The target is the transcriptional repressor NrdR from Prochlorococcus.

Target sequence: MQCPTCQNTDSRVLESRSADSGKSVRRRRECLNCSFRFTTYERVESMPVSVLKKDGSRELFDKQKLFTGISRACEKTNFSSEAIINFVDGIESQIVQDTNKDIKSSQIGELILKNLRKENEVAYIRYASVYRKFNGVKDFISTLESLKGSSKNQLASIS

Starting binder: FEGMSEEELDAIEDQAMDELFDELGLDEYEREYFREIFRYYYELRRRAARGDEEARELMILGRDTLESMIEIIRFQ

Structure prediction before any mutation:
């Protein structure tokens, strides 16, 4: 770490502490050349995420596009606008944490489906029908019948 | 729809599906996939019209699901 005063790269760490709720490490340093004391923060580098599309093209991850798609799946369910925002924020955080630079659009779709299945089964089925194109109409039918049996209270609130 | 045979209704439904699929830009595989789903939905609608309460519940869920799927595709 280069000293701000003399540009010497040799320093010793006097103290280290967790900062920003564990997201960074604060270090107090002393230059071995000039004894100047300074503070550094170490954090995981945040980089824009590139999405590899099915056709081989690339685009930057777009939180607004994700929000729009999930909002469509959640129409006429009991998900509030705030619940949708929180869901999208959670998906973005998982992508940023788990991905250094690249993610396939199929991987984003699978992450969305995994989380929707836990929180909104109706939205799950709608999203899955577009992204996975179930293995034939029989899988679609079976899923609707299962949702009727297990999610009746959620569907009753829609009417 | 009153007075129409089942074959006449099928033809009208198929034409409406083809027009929608053209609008959405679906390929042949996607058309076959969605056509089968729409045909199941139309059958639920006919059963519900005949008083089948189980079909009525599935019809409502299926209608909402199909509307959402169309909007997801259209907006992309």
């Amino acid at each position: 770490m280069q000293c701000p005063t003399c540009q010497n790269t040799d320093s010793r760490v006097l103290e280290s502490r967790s900062a920003d709720s564990g997201k960074s490490v604060r270090r107090r340093r002393e230059c071995l050349n000039c004894s100047f004391r300074f503070t550094t923060y170490e954090r995981v580098e945040s980089m824009p995420v590139s999405v590899l599309k099915k056709d081989g093209s690339r685009e930057l991850f777009d939180k607004q596009k994700l929000f729009t798609g999930i909002s469509r799946a959640c129409e006429k369910t009991n998900f509030s606008s705030e619940a949708i925002i929180n869901f999208v924020d959670g998906i973005e955080s998982q992508i940023v944490q788990d991905t250094n630079k690249d993610i396939k659009s199929s991987q984003i779709g699978e992450l969305i489906l995994k989380n929707l299945r836990k929180e909104n089964e109706v939205a799950y089925i709608r999203y899955a029908s577009v992204y996975r194109k179930f293995n034939g109409v029989k899988d679609f039918i079976s899923t609707l019948e299962s949702l009727k049996g297990s999610s009746k209270n959620q569907l009753a609130s829609i009417s | 729809f009153e007075g129409m045979s089942e074959e006449e209704l099928d033809a009208i439904e198929d034409q409406a599906m083809d027009e929608l699929f053209d609008e959405l830009g679906l390929d042949e595989y996607e058309r076959e996939y969605f056509r089968e789903i729409f045909r199941y939905y139309y059958e639920l609608r006919r059963r519900a019209a005949r008083g089948d309460e189980e079909a009525r519940e599935l019809m409502i869920l299926g209608r909402d699901t199909l509307e959402s799927m169309i909007e997801i595709i259209r907006f992309q």

All structures and effects on binding here are a prediction model's presumably reasonable guesses, not measurements.

## Candidate 1

Problem: Binder L61 grazes target L144, L147 and K148, and binder M69 rests on target S129 and V130. Is the L61Y, M69R variant a poorer binder than its parent, the starting design?

Solution: Yes, it is predicted to be poorer, so the parent stays. No reliable binding pose emerges. Burying arginine's charge beside target V130 may be costly, though the tyrosine could also be responsible.

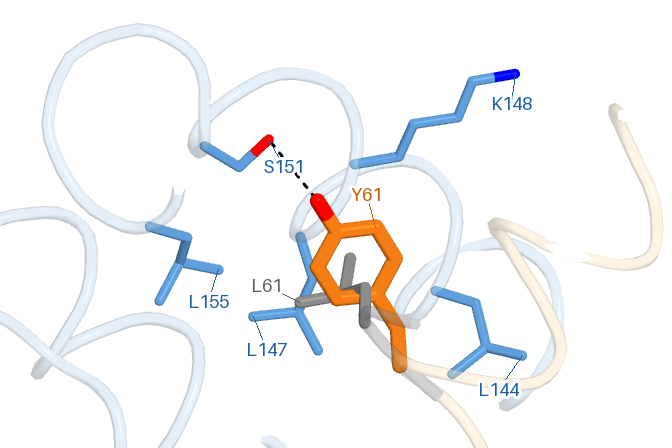
L61Y near target L144, L147 and K148, with the old side chain gray, the new one orange and target residues blue. Throughout, dashed lines are the polar contacts of just the one model drawn; the text goes by what most predictions agree on, which may be fewer bonds.

## Candidate 2

Problem: Binder Y33 touches target K133 and F134, while binder E57, D64 and F75 meet target K148, K76 and T68, respectively. Is Y33F, E57G, D64S, F75N an upgrade for binding?

Solution: No, it is a predicted downgrade, with no dependable pose. Losing Y33's hydrogen bond and D64's salt bridge may contribute, and glycine tends to loosen helices.

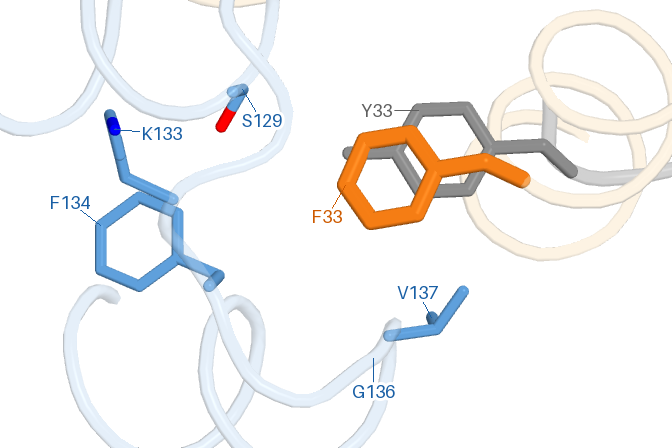
Y33F near target K133 and F134.

## Candidate 3

Problem: Binder F34 brushes target S129, binder Y40 lies against target I141, and binder E54 and E57 contact target K148. Would swapping in F34Q, Y40N, E54D and E57K improve binding?

Solution: No, binding is expected to weaken, and the pose is uncertain. Two aromatic rings disappear, and the new lysine may repel target K148.

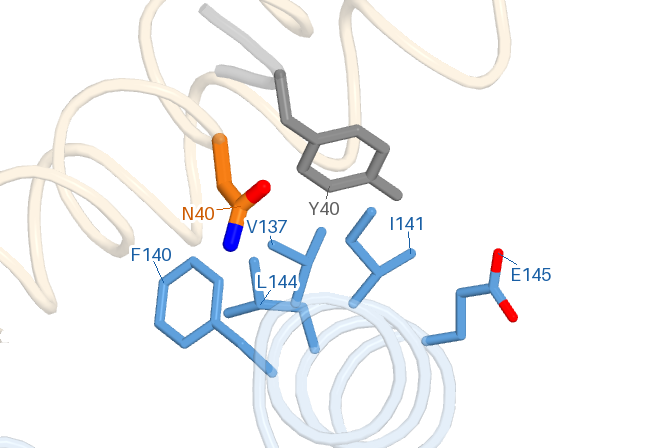
Y40N near target V137, F140 and I141.

## Candidate 4

Problem: Binder Y33 touches target K133 and F134, hydrogen-bonding to the latter's backbone, and binder L58 touches target E145. What is the expected affinity change for Y33N with L58Y?

Solution: A predicted increase, making this the parent. Binder N33 hydrogen-bonds to the target backbone at F134 and G136, while binder Y58 spans target L144, E145 and K148. A short amide may suit the loop, and a broad ring the helix, but their contributions cannot be separated.

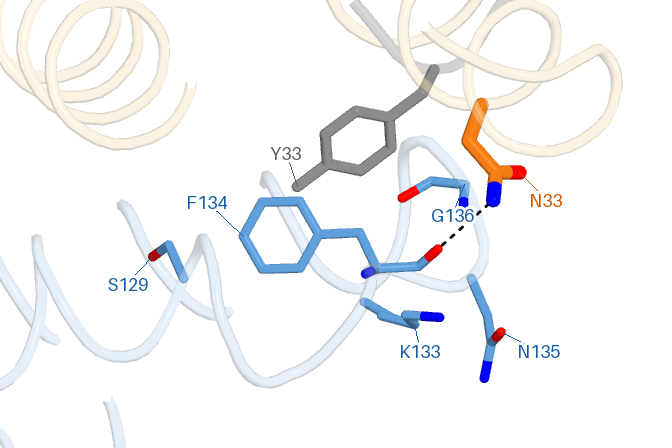
Y33N near target F134, N135 and G136.

## Candidate 5

Problem: Binder Y40 covers target V137, F140 and I141, and binder E71 leans on target R72. True or false: Y40Q with E71K would cost some binding.

Solution: True, as modelled, and no clear pose remains. Glutamine probably covers the hydrophobic patch poorly, while lysine brings a like charge toward target R72.

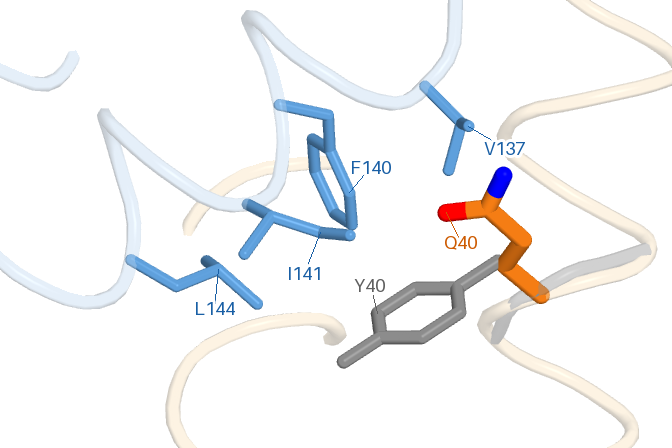
Y40Q, overlaid on the parent's pose, near target V137, F140 and I141.

## Candidate 6

Problem: Binder M69 contacts target S129, V130 and F134, and binder Q76 hydrogen-bonds to target K53 and Y131. Is the M69R, Q76S variant a poorer binder?

Solution: Yes, it is computed to be poorer and cannot be placed reliably. As in candidate 1, arginine may be ill suited to a largely nonpolar site.

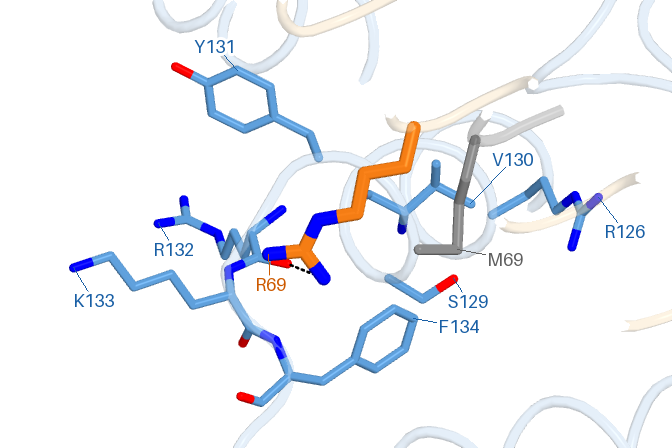
M69R near target S129, V130 and F134.

## Candidate 7

Problem: Binder L66 sits against target F140, and binder I73 grazes target V130. Is L66K with I73T an upgrade for binding?

Solution: No, the prediction is a downgrade, without a convincing pose. Both changes put polar groups opposite hydrophobic residues, probably a poor match.

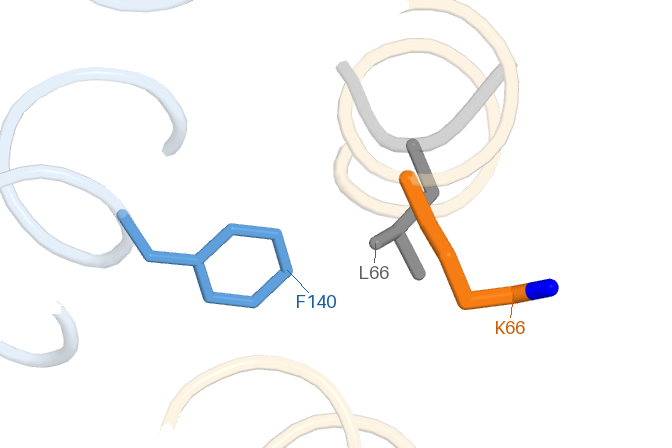
L66K near target F140.

## Candidate 8

Problem: Binder T65 touches target F140, binder E67 sits near the like-charged target E75, and binder F75 rests on target K65 and T68. Suppose someone swaps in T65L, E67R and F75M. Is that an upgrade?

Solution: Yes, a large predicted upgrade, and this becomes the parent. Binder L65 reaches target R126, F140, T143, L144 and L147. Binder R67 forms a salt bridge with target E75, despite the nearby positive target R72, and binder M75 contacts target K65, L66 and Y127. Fuller hydrophobic packing and relief of acid repulsion may both help.

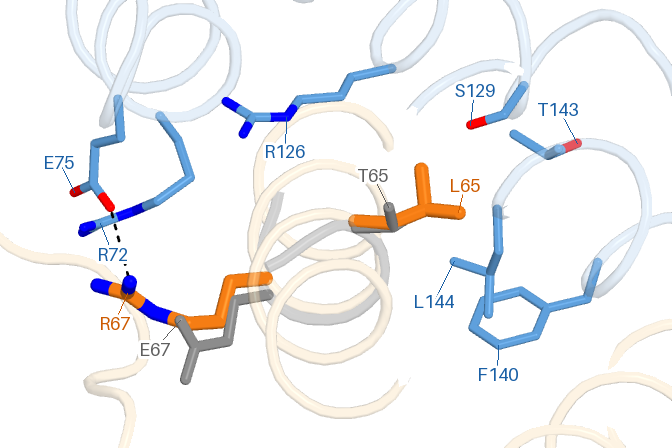
T65L and E67R near target R72, E75, F140 and L144.

## Candidate 9

Problem: Binder R67 contacts target R72 and E75, and binder M69 touches target V130 and F134. What affinity change is expected for R67Q with M69L?

Solution: A large predicted decrease. Binder Q67 holds no steady contact, while binder L69 keeps both target neighbours and adds K133. The lost arginine contacts may matter, or branched leucine may fit less well than flexible methionine.

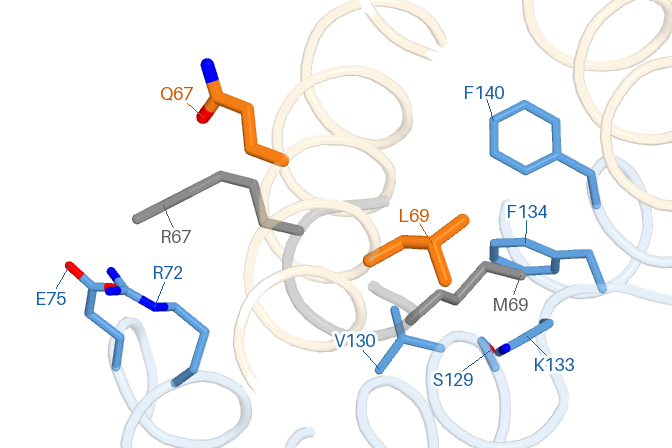
M69L and R67Q near target R72, E75, V130 and F134.

## Candidate 10

Problem: Binder G62 grazes target F140 and L144, and binder D64 forms salt bridges with target K76 and R126. Binder S68 meets target R72 and R126, and binder I72 meets target Y127 and V130. True or false: G62A, D64M, S68I and I72V together would cost binding.

Solution: False; predicted binding improves, giving a new parent. Binder A62 settles against target F140 and L144, and binder M64 against target R126. Binder I68 contacts target R72, A73, R126 and V130, and binder V72 contacts target Y127 and Y131. Added nonpolar packing apparently outweighs the lost salt bridges.

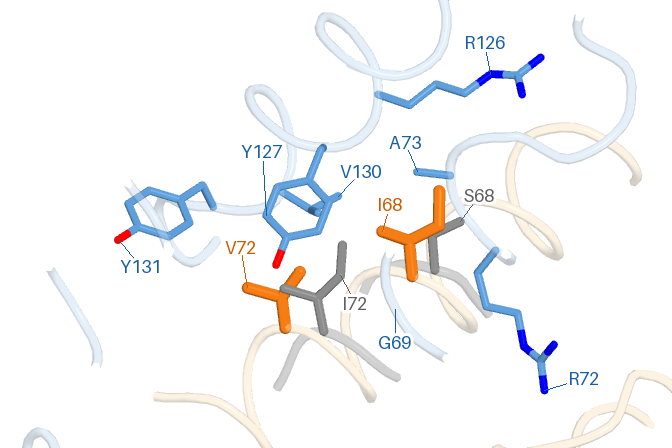
S68I and I72V near target R72, A73, Y127 and V130.

## Candidate 11

Problem: Binder G3 skims target T68 and R72, binder M69 touches target V130 and F134, and binder M75 touches target K65, L66 and I112. Is the G3Q, M69I, M75F variant a poorer binder?

Solution: Yes, far poorer in the prediction, with no trustworthy pose. Stiffer side chains may not fit where the methionines do.

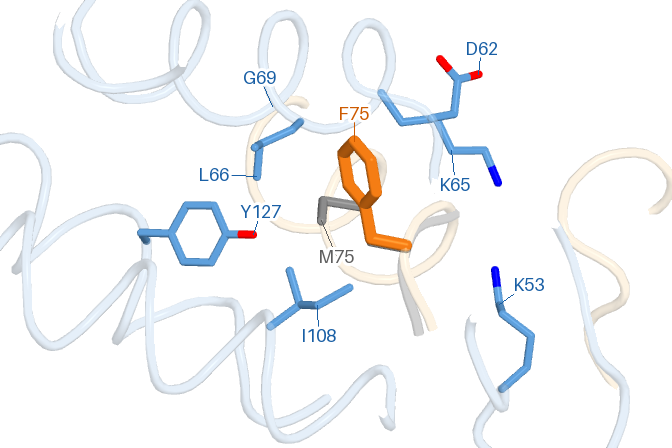
M75F, overlaid on the parent's pose, near target K65, L66 and I108.

## Candidate 12

Problem: Binder E30 forms a salt bridge with target K133, and binder M64 lies along target R126. Is E30N with M64F an upgrade for binding?

Solution: No, it is a large predicted downgrade, and the pose is unresolved. Asparagine removes a charge, and the rigid ring may crowd target R126.

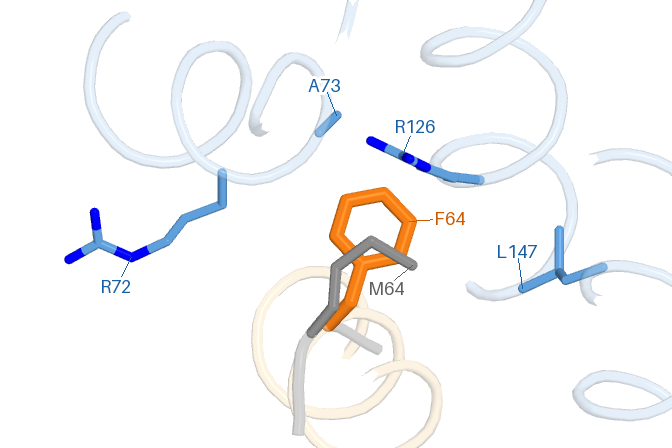
M64F, overlaid on the parent's pose, near target R72, A73 and R126.

## Candidate 13

Problem: Binder E30 pairs with target K133, while binder R67 pairs with target E75 and touches target R72. Would swapping in E30D and R67A improve binding?

Solution: No, the prediction is more of a wash, and the parent stays. Binder D30 keeps its salt bridge, and binder A67 still touches target R72. The bridge to target E75 thus seems dispensable, which casts suspicion on M69L in candidate 9.

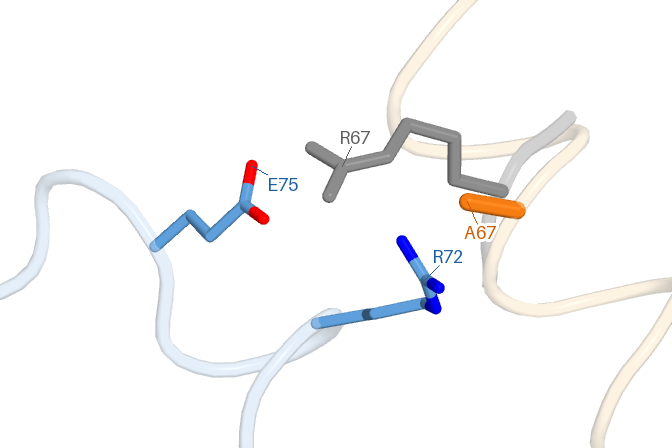
R67A near target R72 and E75.

## Candidate 14

Problem: Binder E36 brushes target V137, binder I37 covers target F134, V137 and F140, and binder E71 touches target T68 and G69. What is the expected affinity change for E36Q, I37P and E71D?

Solution: A large computed decrease. Binder Q36 rests on target V137 and binder D71 pairs with target R72, but binder P37 keeps only target F140. Proline probably disrupts its helix as well as shedding contacts.

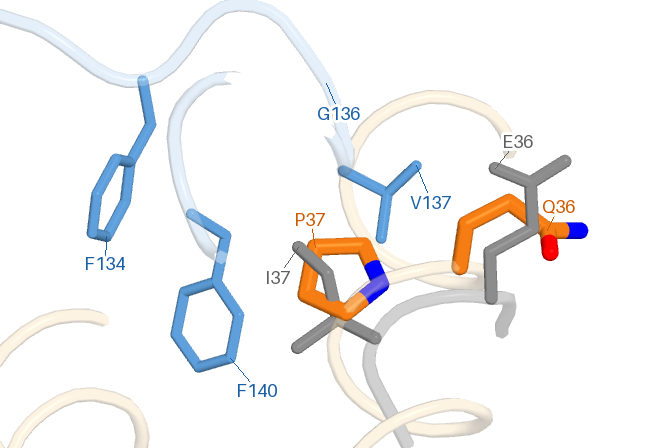
I37P and E36Q near target F134, V137 and F140.

## Candidate 15

Problem: Binder D14 and F34 make no lasting target contact. True or false: D14N with F34Y would cost binding.

Solution: False; modelled binding increases, and this becomes the parent. Binder N14 makes no steady contact and binder Y34 only grazes target K133, so the contacts do not explain the gain. It comes even though binder E30 loses its salt bridge.

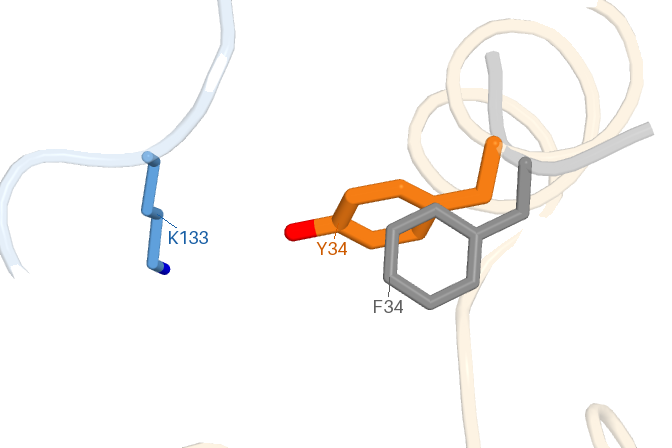
F34Y near target K133.

## Candidate 16

Problem: Binder R47 has no stable target contact, and binder E54 forms a salt bridge with target K148. Is the R47K, E54D variant a poorer binder?

Solution: No, it is predicted to be equivalent, and the parent stays. Binder D54 keeps the bridge, suggesting that charge matters more than length here.

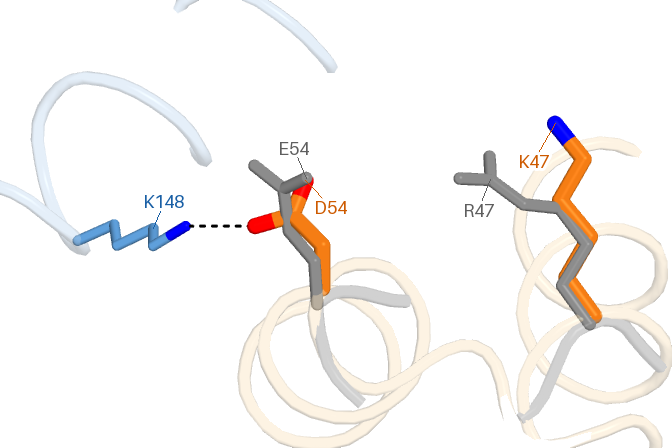
E54D and R47K, with target K148.

## Candidate 17

Problem: Binder M64 rests on target R126, and binder M75 nestles among target L66, I108 and I112. Is M64S with M75F an upgrade for binding?

Solution: No, it is a large predicted downgrade. Binder S64 only skims target R72, E75 and R126, while binder F75 contacts target K53, K65 and L66 but misses both isoleucines. Lost packing at either site could explain the drop.

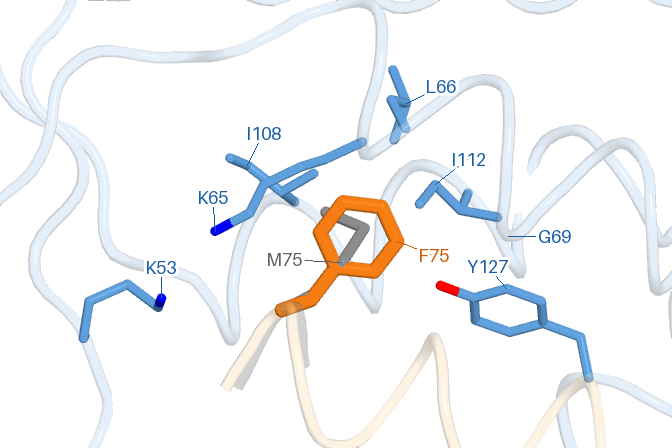
M75F near target L66, I108 and I112.

## What the target wants

Candidate 15 is the best design, predicted to bind far better than the start. It carries D14N, Y33N, F34Y, L58Y, G62A, D64M, T65L, E67R, S68I, I72V and F75M.

Final binder: FEGMSEEELDAIENQAMDELFDELGLDEYERENYREIFRYYYELRRRAARGDEEAREYMILARMLLRIMIEVIRMQ

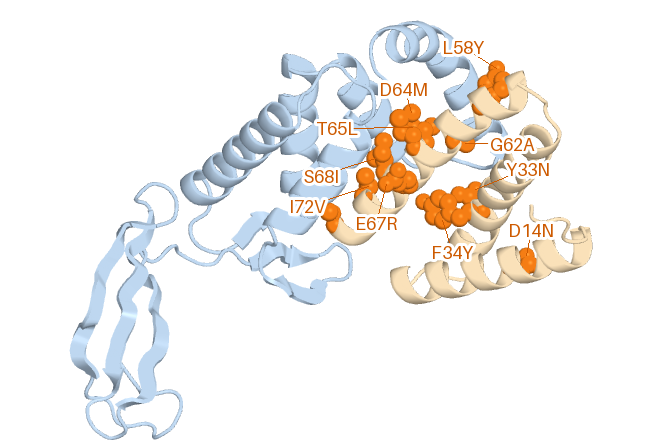
The final complex, with the target pale blue, the binder pale orange and side chains that differ from the start as orange spheres.

The predictions favor a hydrophobic face on the binder's third helix. Binder Y58, A62, L65 and L66 cover the patch around target F140 and L144, while binder I68 and V72 cover target Y127 and V130. Flexible methionines are favored at binder positions 64, 69 and 75. On the second helix, binder I37 and Y40 add nonpolar contact around target V137, and the small amide of binder N33 bonds to the target's loop backbone.

The edges look more tolerant, accepting either acid at binder position 54 and arginine or alanine at 67. The predictions disfavor positive charge at binder positions 66 and 69, branched residues at 69, phenylalanine or small polar residues at 64 and 75, amides at 40, and proline at 37. Because every candidate combines changes, each of these preferences remains an inference.